# Designing a minibinder against a bacterial Fe2OG dioxygenase

A tryptophan in a glycine-rich loop is the landmark of this site on a bacterial Fe2OG dioxygenase domain-containing protein. It shares the surface with phenylalanines, histidines and several positively charged side chains. The binder is a minibinder of 64 residues.

Target sequence: MPAGQPDLFAAAPALPPGFRHWDEAVPREEERALLEAFAALDFAAFAFHGHAGRRRVVSFGRAYDFEREALRDAPPIPPFLLALRGRVAALAGLAPETLGQVLVTEYPPGAAIGWHRDKAVFGDVLGVSLGAPCLFRLRRKAGASWQRASLRLEPRSAYLLRGPARTEWEHSIPPIAEGLRHSVTFRTLRGT

Starting binder sequence: MSKTLYYIYVIENGKPVALYIGGLKFLAPDEEPDDPYKDEDDAEDMARVLSSDFPAVEFEVIER

Backbone model:
Amino acid sequence: MPAGQPDLFAAAPALPPGFRHWDEAVPREEERALLEAFAALDFAAFAFHGHAGRRRVVSFGRAYDFEREALRDAPPIPPFLLALRGRVAALAGLAPETLGQVLVTEYPPGAAIGWHRDKAVFGDVLGVSLGAPCLFRLRRKAGASWQRASLRLEPRSAYLLRGPARTEWEHSIPPIAEGLRHSVTFRTLRGT
Amino acid sequence: MSKTLYYIYVIENGKPVALYIGGLKFLAPDEEPDDPYKDEDDAEDMARVLSSDFPAVEFEVIER
């Protein structure tokens, strides 16, 4: 190795501890059925402090009320999501009924989510990605700079945020360039 | 000695009305956040994402 040469064979940045990811976690036929069922859902624009976002959402089981900063009841989890809940619960080693909150999100072109961590009322977070792919970015403060990681979320993939990935790292999705993405997010609840 | 810091403001009618501090949380525009941005590119990235996500809201990065 020449003097002063950076390590050209350094491994790609490791994903955060407690982050897990599975490609093809959902069969193609299940994805198609889910996307068809989503057409009947009553999506609303995500709103925060009176500002409407591009992404559209609907919650089941429980929902987070951003204005009151508290959980509220939401409509029961519909039967067509129960098989998916069972699948992701098995991946995460959880009993399905512990996933008491479900959020279905629709991402048209331009939709994004800024850097954040899920609200402290939630425990483990499992996400399922359907339709258009996206870049999933993660970061954590490291002194005056950031540790960074990213991966492409392919259609029919799932991820788990647990441990440091859930509590120390933020995540973000930059604007969706084209196509329609859906996600289904399942969360456990702290203290329940 | 002192370092340039970067702040992401919500602008309404040409003036700052809120300071964005992450996690979809805001402070009054005259408050000092615990952890302002130290890197302009990071602040601009966040403002770009927020503007794309909330197209009716004006976000502006201001250095101080």
């Amino acid at each position: 190795m020449p003097a002063g040469q950076p390590d050209l064979f350094a491994a790609a940045p490791a994903l955060p501890p407690g982050f897990r990811h599975w490609d093809e976690a959902v069969p193609r036929e299940e994805e198609r059925a889910l996307l068809e069922a989503f057409a009947a859902l009553d999506f609303a624009a995500f709103a925060f402090h009176g500002h409407a976002g591009r992404r559209r959402v609907v919650s089941f089981g429980r929902a987070y009320d951003f204005e009151r900063e508290a959980l509220r009841d939401a409509p029961p989890i519909p039967p067509f999501l129960l098989a998916l809940r069972g699948r992701v619960a098995a991946l995460a080693g959880l009993a399905p009924e512990t996933l008491g909150q479900v959020l279905v999100t629709e991402y048209p072109p331009g939709a994004a989510i800024g850097w954040h961590r899920d609200k402290a009322v939630f425990g483990d977070v499992l996400g399922v990605s359907l339709g258009a792919p996206c870049l999933f970015r993660l970061r954590r403060k490291a002194g005056a700079s950031w540790q960074r990681a990213s991966l492409r979320l392919e259609p029919r993939s799932a991820y788990l945020l647990r441990g440091p990935a859930r509590t120390e790292w933020e995540h973000s999705i930059p604007p969706i360039a084209e196509g329609l993405r859906h996600s289904v997010t399942f969360r456990t609840l702290r203290g329940t | 000695m002192s370092k340039t810091l970067y702040y992401i403001y919500v602008i309404e009618n040409g003036k700052p009305v809120a300071l964005y501090i992450g996690g979809l949380k805001f402070l009054a525009p005259d408050e000092e956040p615990d952890d302002p941005y130290k890197d302009e590119d990071d602040a601009e990235d966040m403002a770009r994402v927020l503007s794309s996500d909330f197209p009716a809201v004006e976000f502006e990065v201001i250095e101080r």

All structures and outcomes here are computed rather than measured, and each change in binding reflects how a model rates the predicted interface. Each variant is made from the running best and compared with it.

## The helix and the flanking loops

The binder's helical Asp42 forms a hydrogen bond with the target's Trp146 and a salt bridge with its Arg148. What does D42M do?

The variant ranks worse than the starting design, and the model cannot place it on the target with confidence. Methionine has no charge to pair with arginine and is a poor hydrogen-bond partner, so the loss of these polar links is the likely cause.

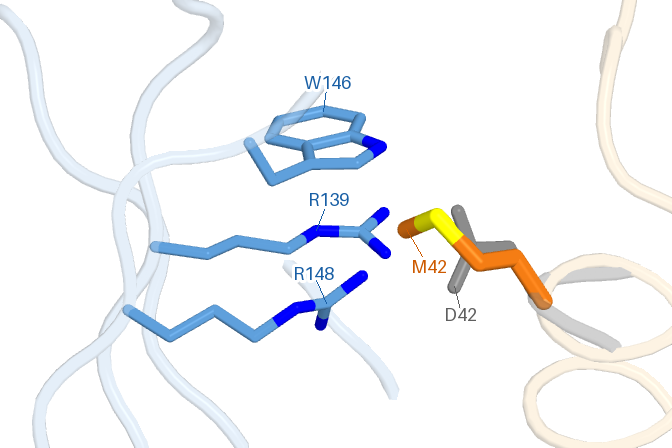
D42M is laid onto the earlier design's pose near the target's Arg139, Trp146 and Arg148, with the old side chain gray, the new one orange and target residues blue. Each close-up shows one of several predicted models, with close polar atoms joined by dashes; the text counts only contacts that most of the models share.

Val57, in a binder loop, rests against the target's His51. How does V57Q compare?

Predicted binding is weaker, with no reliable arrangement of the complex. A compact, nonpolar valine may suit the histidine ring better than a long, flexible amide does.

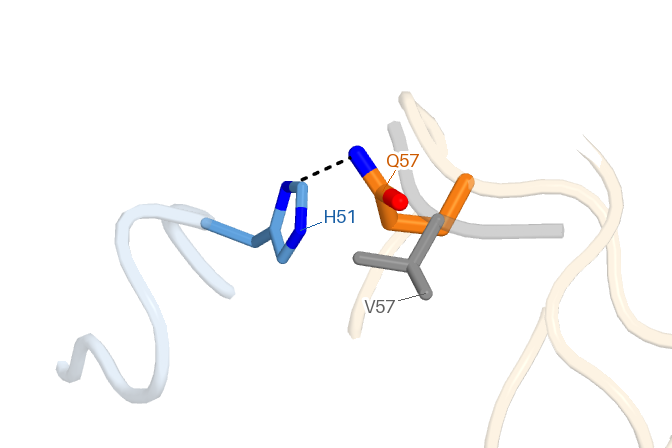
V57Q is shown beside the target's His51.

In the binder's loops, Asp35 makes a salt bridge with the target's Lys141, and Pro55 lies against its Arg54. What follows from D35N/P55A?

This variant ranks lower, and its position on the target is uncertain. Asparagine gives up the charge, while alanine gives up the ring that restrains the backbone. Either could be responsible, and the starting design remains the running best.

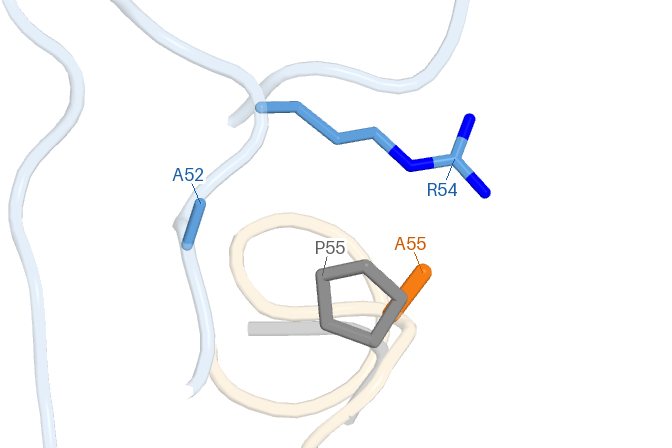
P55A is shown with the target's Ala52 and Arg54.

## The far end of the helix

The binder's Arg48 has no lasting contact with the target. Its Asp53 forms a salt bridge with the target's Arg55, touches Ala112 and shares a backbone-to-backbone hydrogen bond with Arg54. What is the effect of R48M/D53E?

The variant ranks far better and becomes the running best. Met48 settles against the target's Pro175, a natural nonpolar pairing. Glu53 keeps the aspartate's interactions, adds hydrogen bonds to the backbone of the target's Arg54, Arg55 and Ala112, and lies along the stretch from Gly53 to Arg55. Its extra methylene probably brings the carboxylate within reach of that backbone, although this variant alone cannot divide the credit between the replacements.

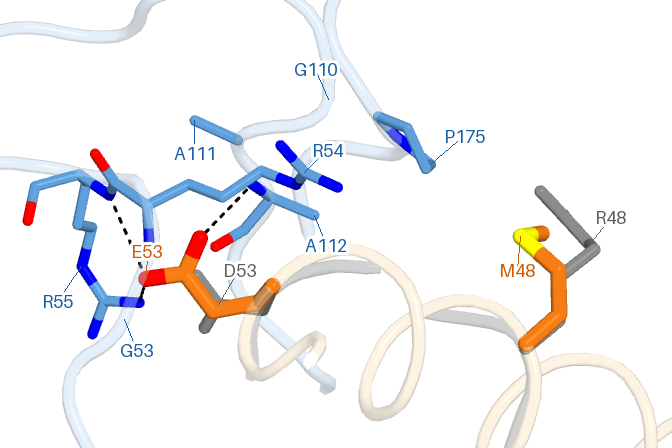
R48M/D53E is shown with the target's Gly53 to Arg55, Gly110 to Ala112, and Pro175.

## The aromatic patch

In the running best, the binder's loop residue Leu24 touches the target's Phe46, Phe48 and Phe66. Nearby on a binder strand, Phe26 meets the target's Phe48 and His49. How does L24G/F26Y fare?

It is expected to be a much weaker binder. Gly24 only grazes the target's Phe48, while Tyr26 keeps the same partners as the phenylalanine. Suspicion falls on glycine, which loosens the loop and offers nothing in place of leucine's contacts, but the two replacements are not separated here.

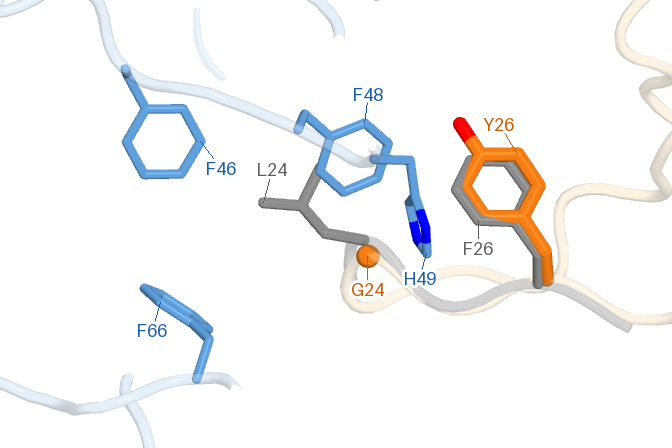
L24G/F26Y is shown against the target's Phe46, Phe48, His49 and Phe66.

## The acidic face of the helix

The binder's Asp45 makes a hydrogen bond with the landmark tryptophan, the target's Trp115, and a salt bridge with its Arg137. What happens with D45N?

Predicted binding is far weaker, and no dependable complex emerges. Asparagine is nearly the same shape and can still form hydrogen bonds, which suggests that the negative charge facing Arg137 matters.

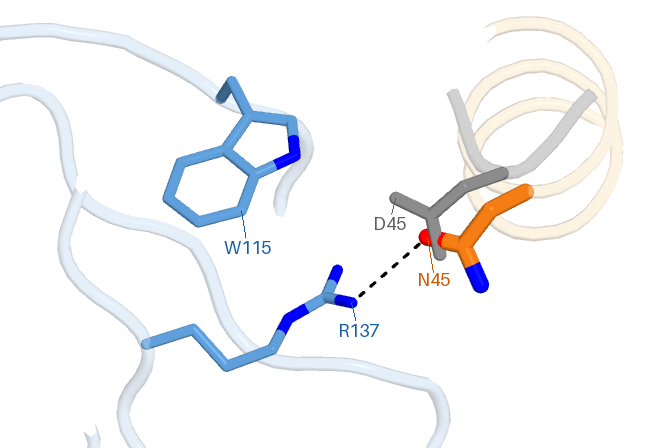
D45N is shown with the target's Trp115 and Arg137.

The binder's Glu53 pairs with the target's Arg55 and bonds to the backbone around Arg54 and Ala112. What does E53D do, with Met48 left in place?

It ranks far lower, and the model no longer docks the binder with confidence. The charge is unchanged, so reach is the likely difference. This reversal also clarifies the earlier pair: Met48 cannot sustain the gain without glutamate at position 53.

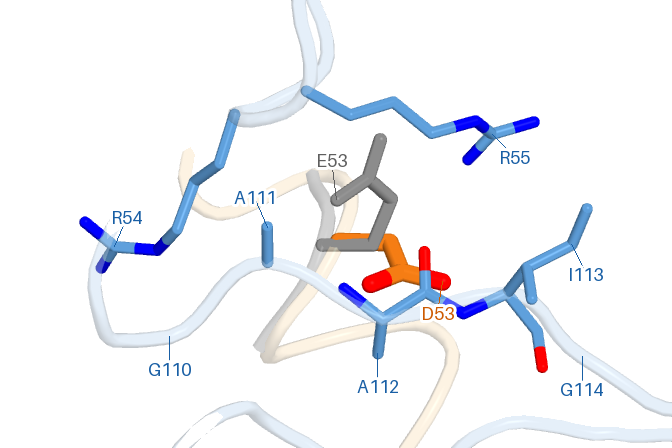
E53D is laid onto the earlier design's pose near the target's Arg54, Arg55 and Gly110 to Gly114.

The binder's Asp42 engages the target's Trp146 and Arg148, while Glu53 engages Arg55 and the neighboring backbone. Where does D42M/E53R rank?

It ranks far worse, without a trustworthy placement. Met42 was already unfavorable by itself, and Arg53 would bring a positive charge toward the target's Arg55. Repulsion is plausible, though its share of the loss is unknown.

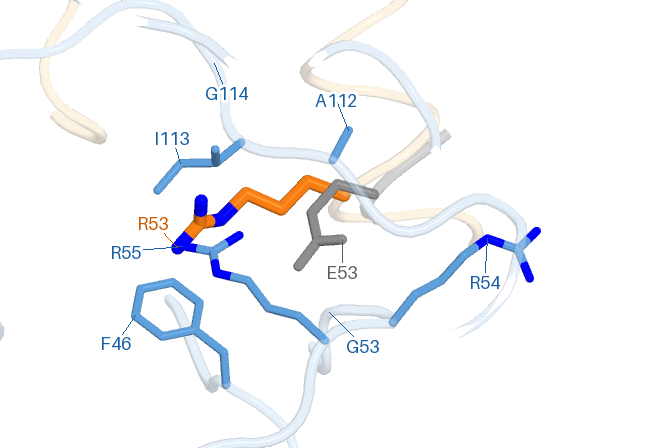
E53R is laid onto the earlier design's pose near the target's Phe46, Gly53 to Arg55, and Ala112 to Gly114.

Now consider E53S alone, at the same binder glutamate between the target's Arg55 and Ala112. How does serine compare?

The replacement is predicted to diminish binding sharply, leaving the geometry of the complex unresolved. Serine can form hydrogen bonds, but it is short and neutral. Together with the aspartate result, this suggests that the pocket calls for both length and negative charge.

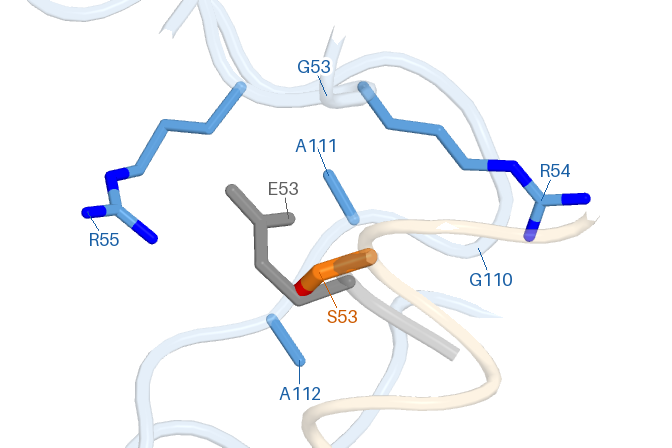
E53S is shown with the target's Gly53 to Arg55 and Gly110 to Ala112.

## Around the aromatic patch

The binder's Leu24 still lies among the target's Phe46, Phe48 and Phe66. What comes of L24D?

The variant ranks higher and is the new running best. Asp24 trades the leucine's packing for a salt bridge with the target's Lys119. A hydrophobic side chain is therefore not required here. Aspartate probably succeeds by supplying a different interaction, which glycine could not do.

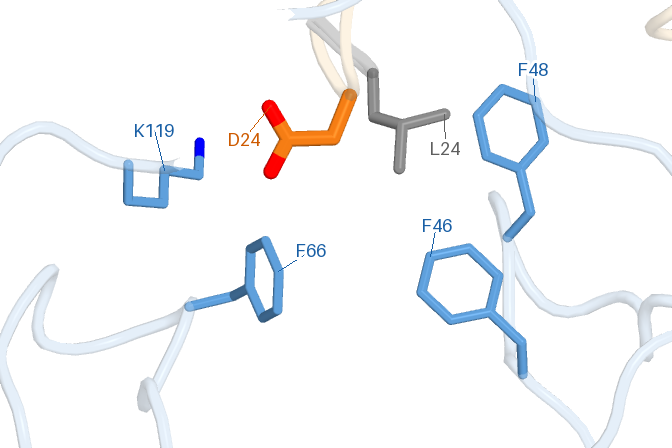
L24D is shown with the target's Phe46, Phe48, Phe66 and Lys119.

Phe59, on a binder strand, makes no consistent contact with the target. What about F59Y?

Predicted binding is about the same, and the replacement is not kept. Tyr59 merely brushes the target's His51, so the added hydroxyl seems to find little to do.

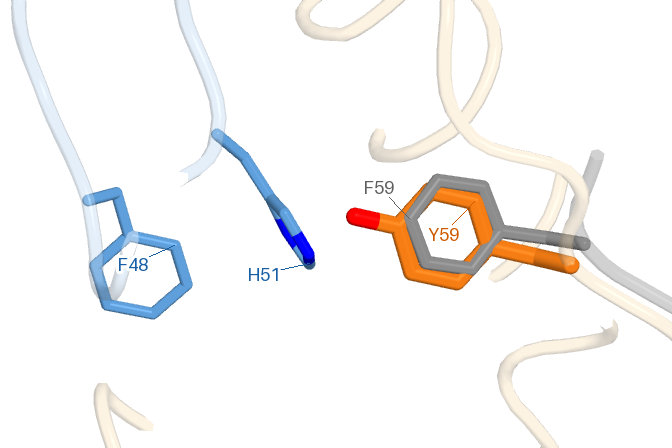
F59Y is shown near the target's Phe48 and His51.

## The helix and the tryptophan loop

The binder's Asp45 links the target's Trp115 and Arg137. How does D45E affect the design?

It ranks worse. Glu45 retains the salt bridge with Arg137 but loses the hydrogen bond to Trp115, and the binder's Met48 loses touch with the target's Pro175. The longer side chain may shift how the helix sits. Alongside D45N, this points to a need for a short acid here.

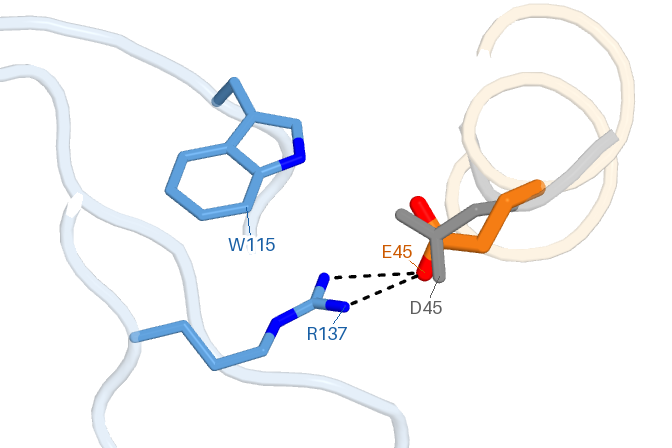
D45E is shown beside the target's Trp115 and Arg137.

Next along the binder's helix, Met46 lies against the target's Gly114 and Trp115. What does M46E bring?

It is predicted to boost binding, and it is carried forward. Glu46 stays against Trp115 and adds a hydrogen bond to that residue's backbone. Elsewhere, the binder's Gly23 gains a backbone-to-backbone hydrogen bond with Trp115, and its Tyr37 gains a hydrogen bond with the target's Arg139. Glutamate resembles methionine in length but ends in a strong hydrogen-bond acceptor, which may help seat the binder more closely.

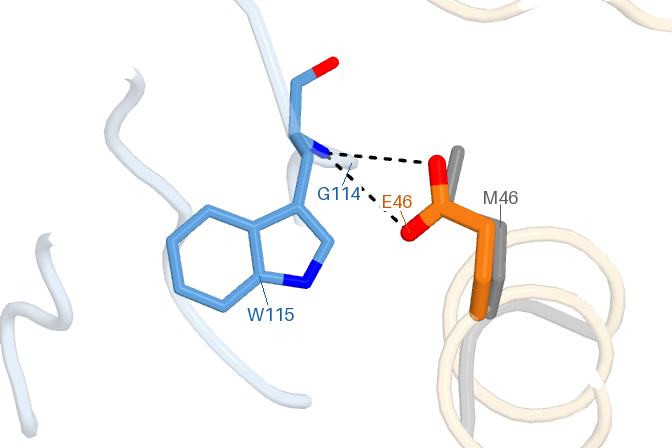
M46E is shown with the target's Gly114 and Trp115.

## The charged pairs and the binder's sheet

The binder's Asp35 pairs with the target's Lys141, and its Glu53 holds Arg55 and the nearby backbone. What is the result of D35E/E53W?

Expect a far weaker binder, for which the model finds no convincing fit. Glu35 preserves the charge, whereas Trp53 puts a bulky, neutral ring where the carboxylate was. The other results at position 53 make tryptophan the likelier cause, but D35E is not tested alone.

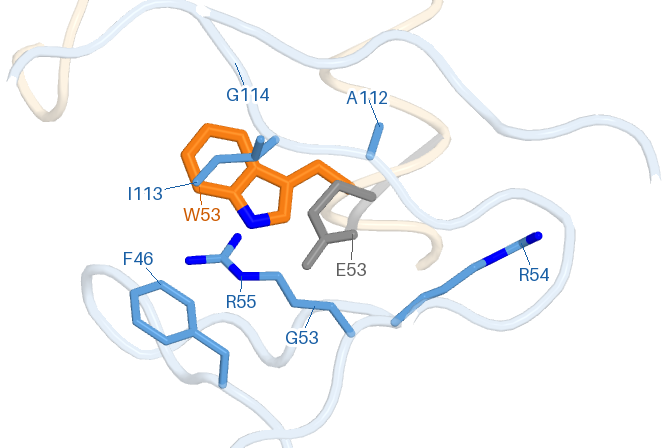
E53W is shown with the target's Phe46, Gly53 to Arg55, and Ala112 to Gly114.

On the binder's strands, Val10 has no regular contact with the target, while Phe26 touches the target's Phe48 and His49. How does V10I/F26Y rank?

It ranks better, and both replacements are kept. Ile10 now reaches the target's Phe48 and His49, and Tyr26 retains those same partners. Isoleucine's extra carbon may fill out the packing, though neither replacement is isolated. Tyrosine is evidently acceptable here, which adds to the suspicion of glycine in L24G/F26Y.

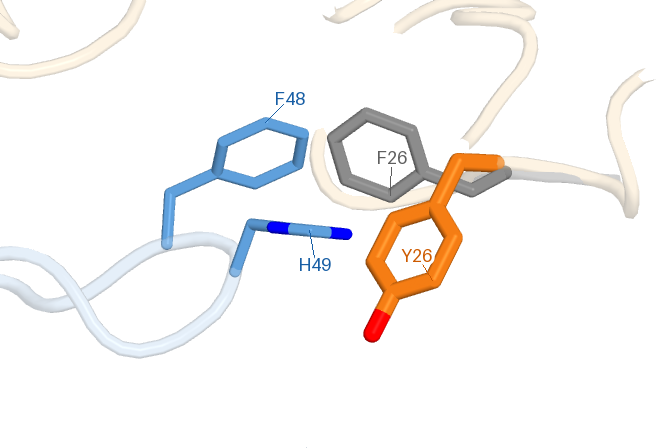
F26Y is shown against the target's Phe48 and His49.

## What the target wants

This variant is the overall best. It carries V10I/L24D/F26Y/M46E/R48M/D53E, ranks far better than the start and has a confidently predicted interface.

Final binder sequence: MSKTLYYIYIIENGKPVALYIGGDKYLAPDEEPDDPYKDEDDAEDEAMVLSSEFPAVEFEVIER

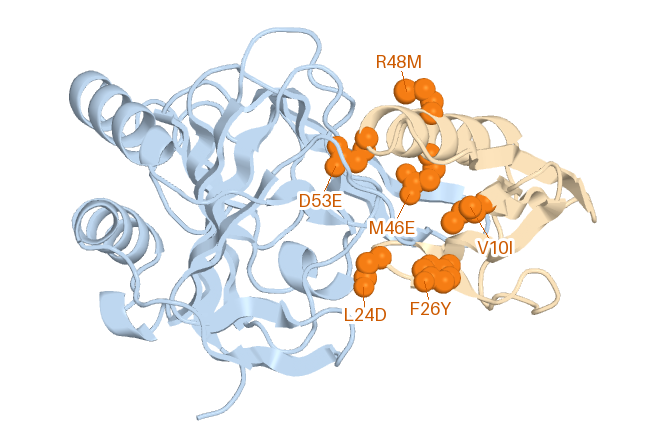
The final complex shows the target in pale blue and the binder in pale orange, with side chains that differ from the start as orange spheres.

The predictions favor acidic binder residues, each of a length suited to its place. Position 53 needs glutamate to reach the target's Arg55 and the surrounding backbone. Aspartate is preferred at 45, facing Arg137, and beats methionine at 42, facing Arg148. Glutamate at 46 engages the Trp115 backbone, and aspartate at 24 finds Lys119. Asp35 pairs with Lys141, though its own contribution is untested.

Nonpolar contacts complete the modelled interface. The binder's Ile10, Tyr26 and Phe54 gather around the target's Phe48, while Met48 meets Pro175, Pro55 meets Arg54 and Val57 meets His51.

The predictions argue against neutralizing binder positions 42 or 45, lengthening 45, shortening or neutralizing 53, and putting glutamine at 57. Glycine at 24 and arginine or tryptophan at 53 also look unfavorable, although each appears only alongside another replacement.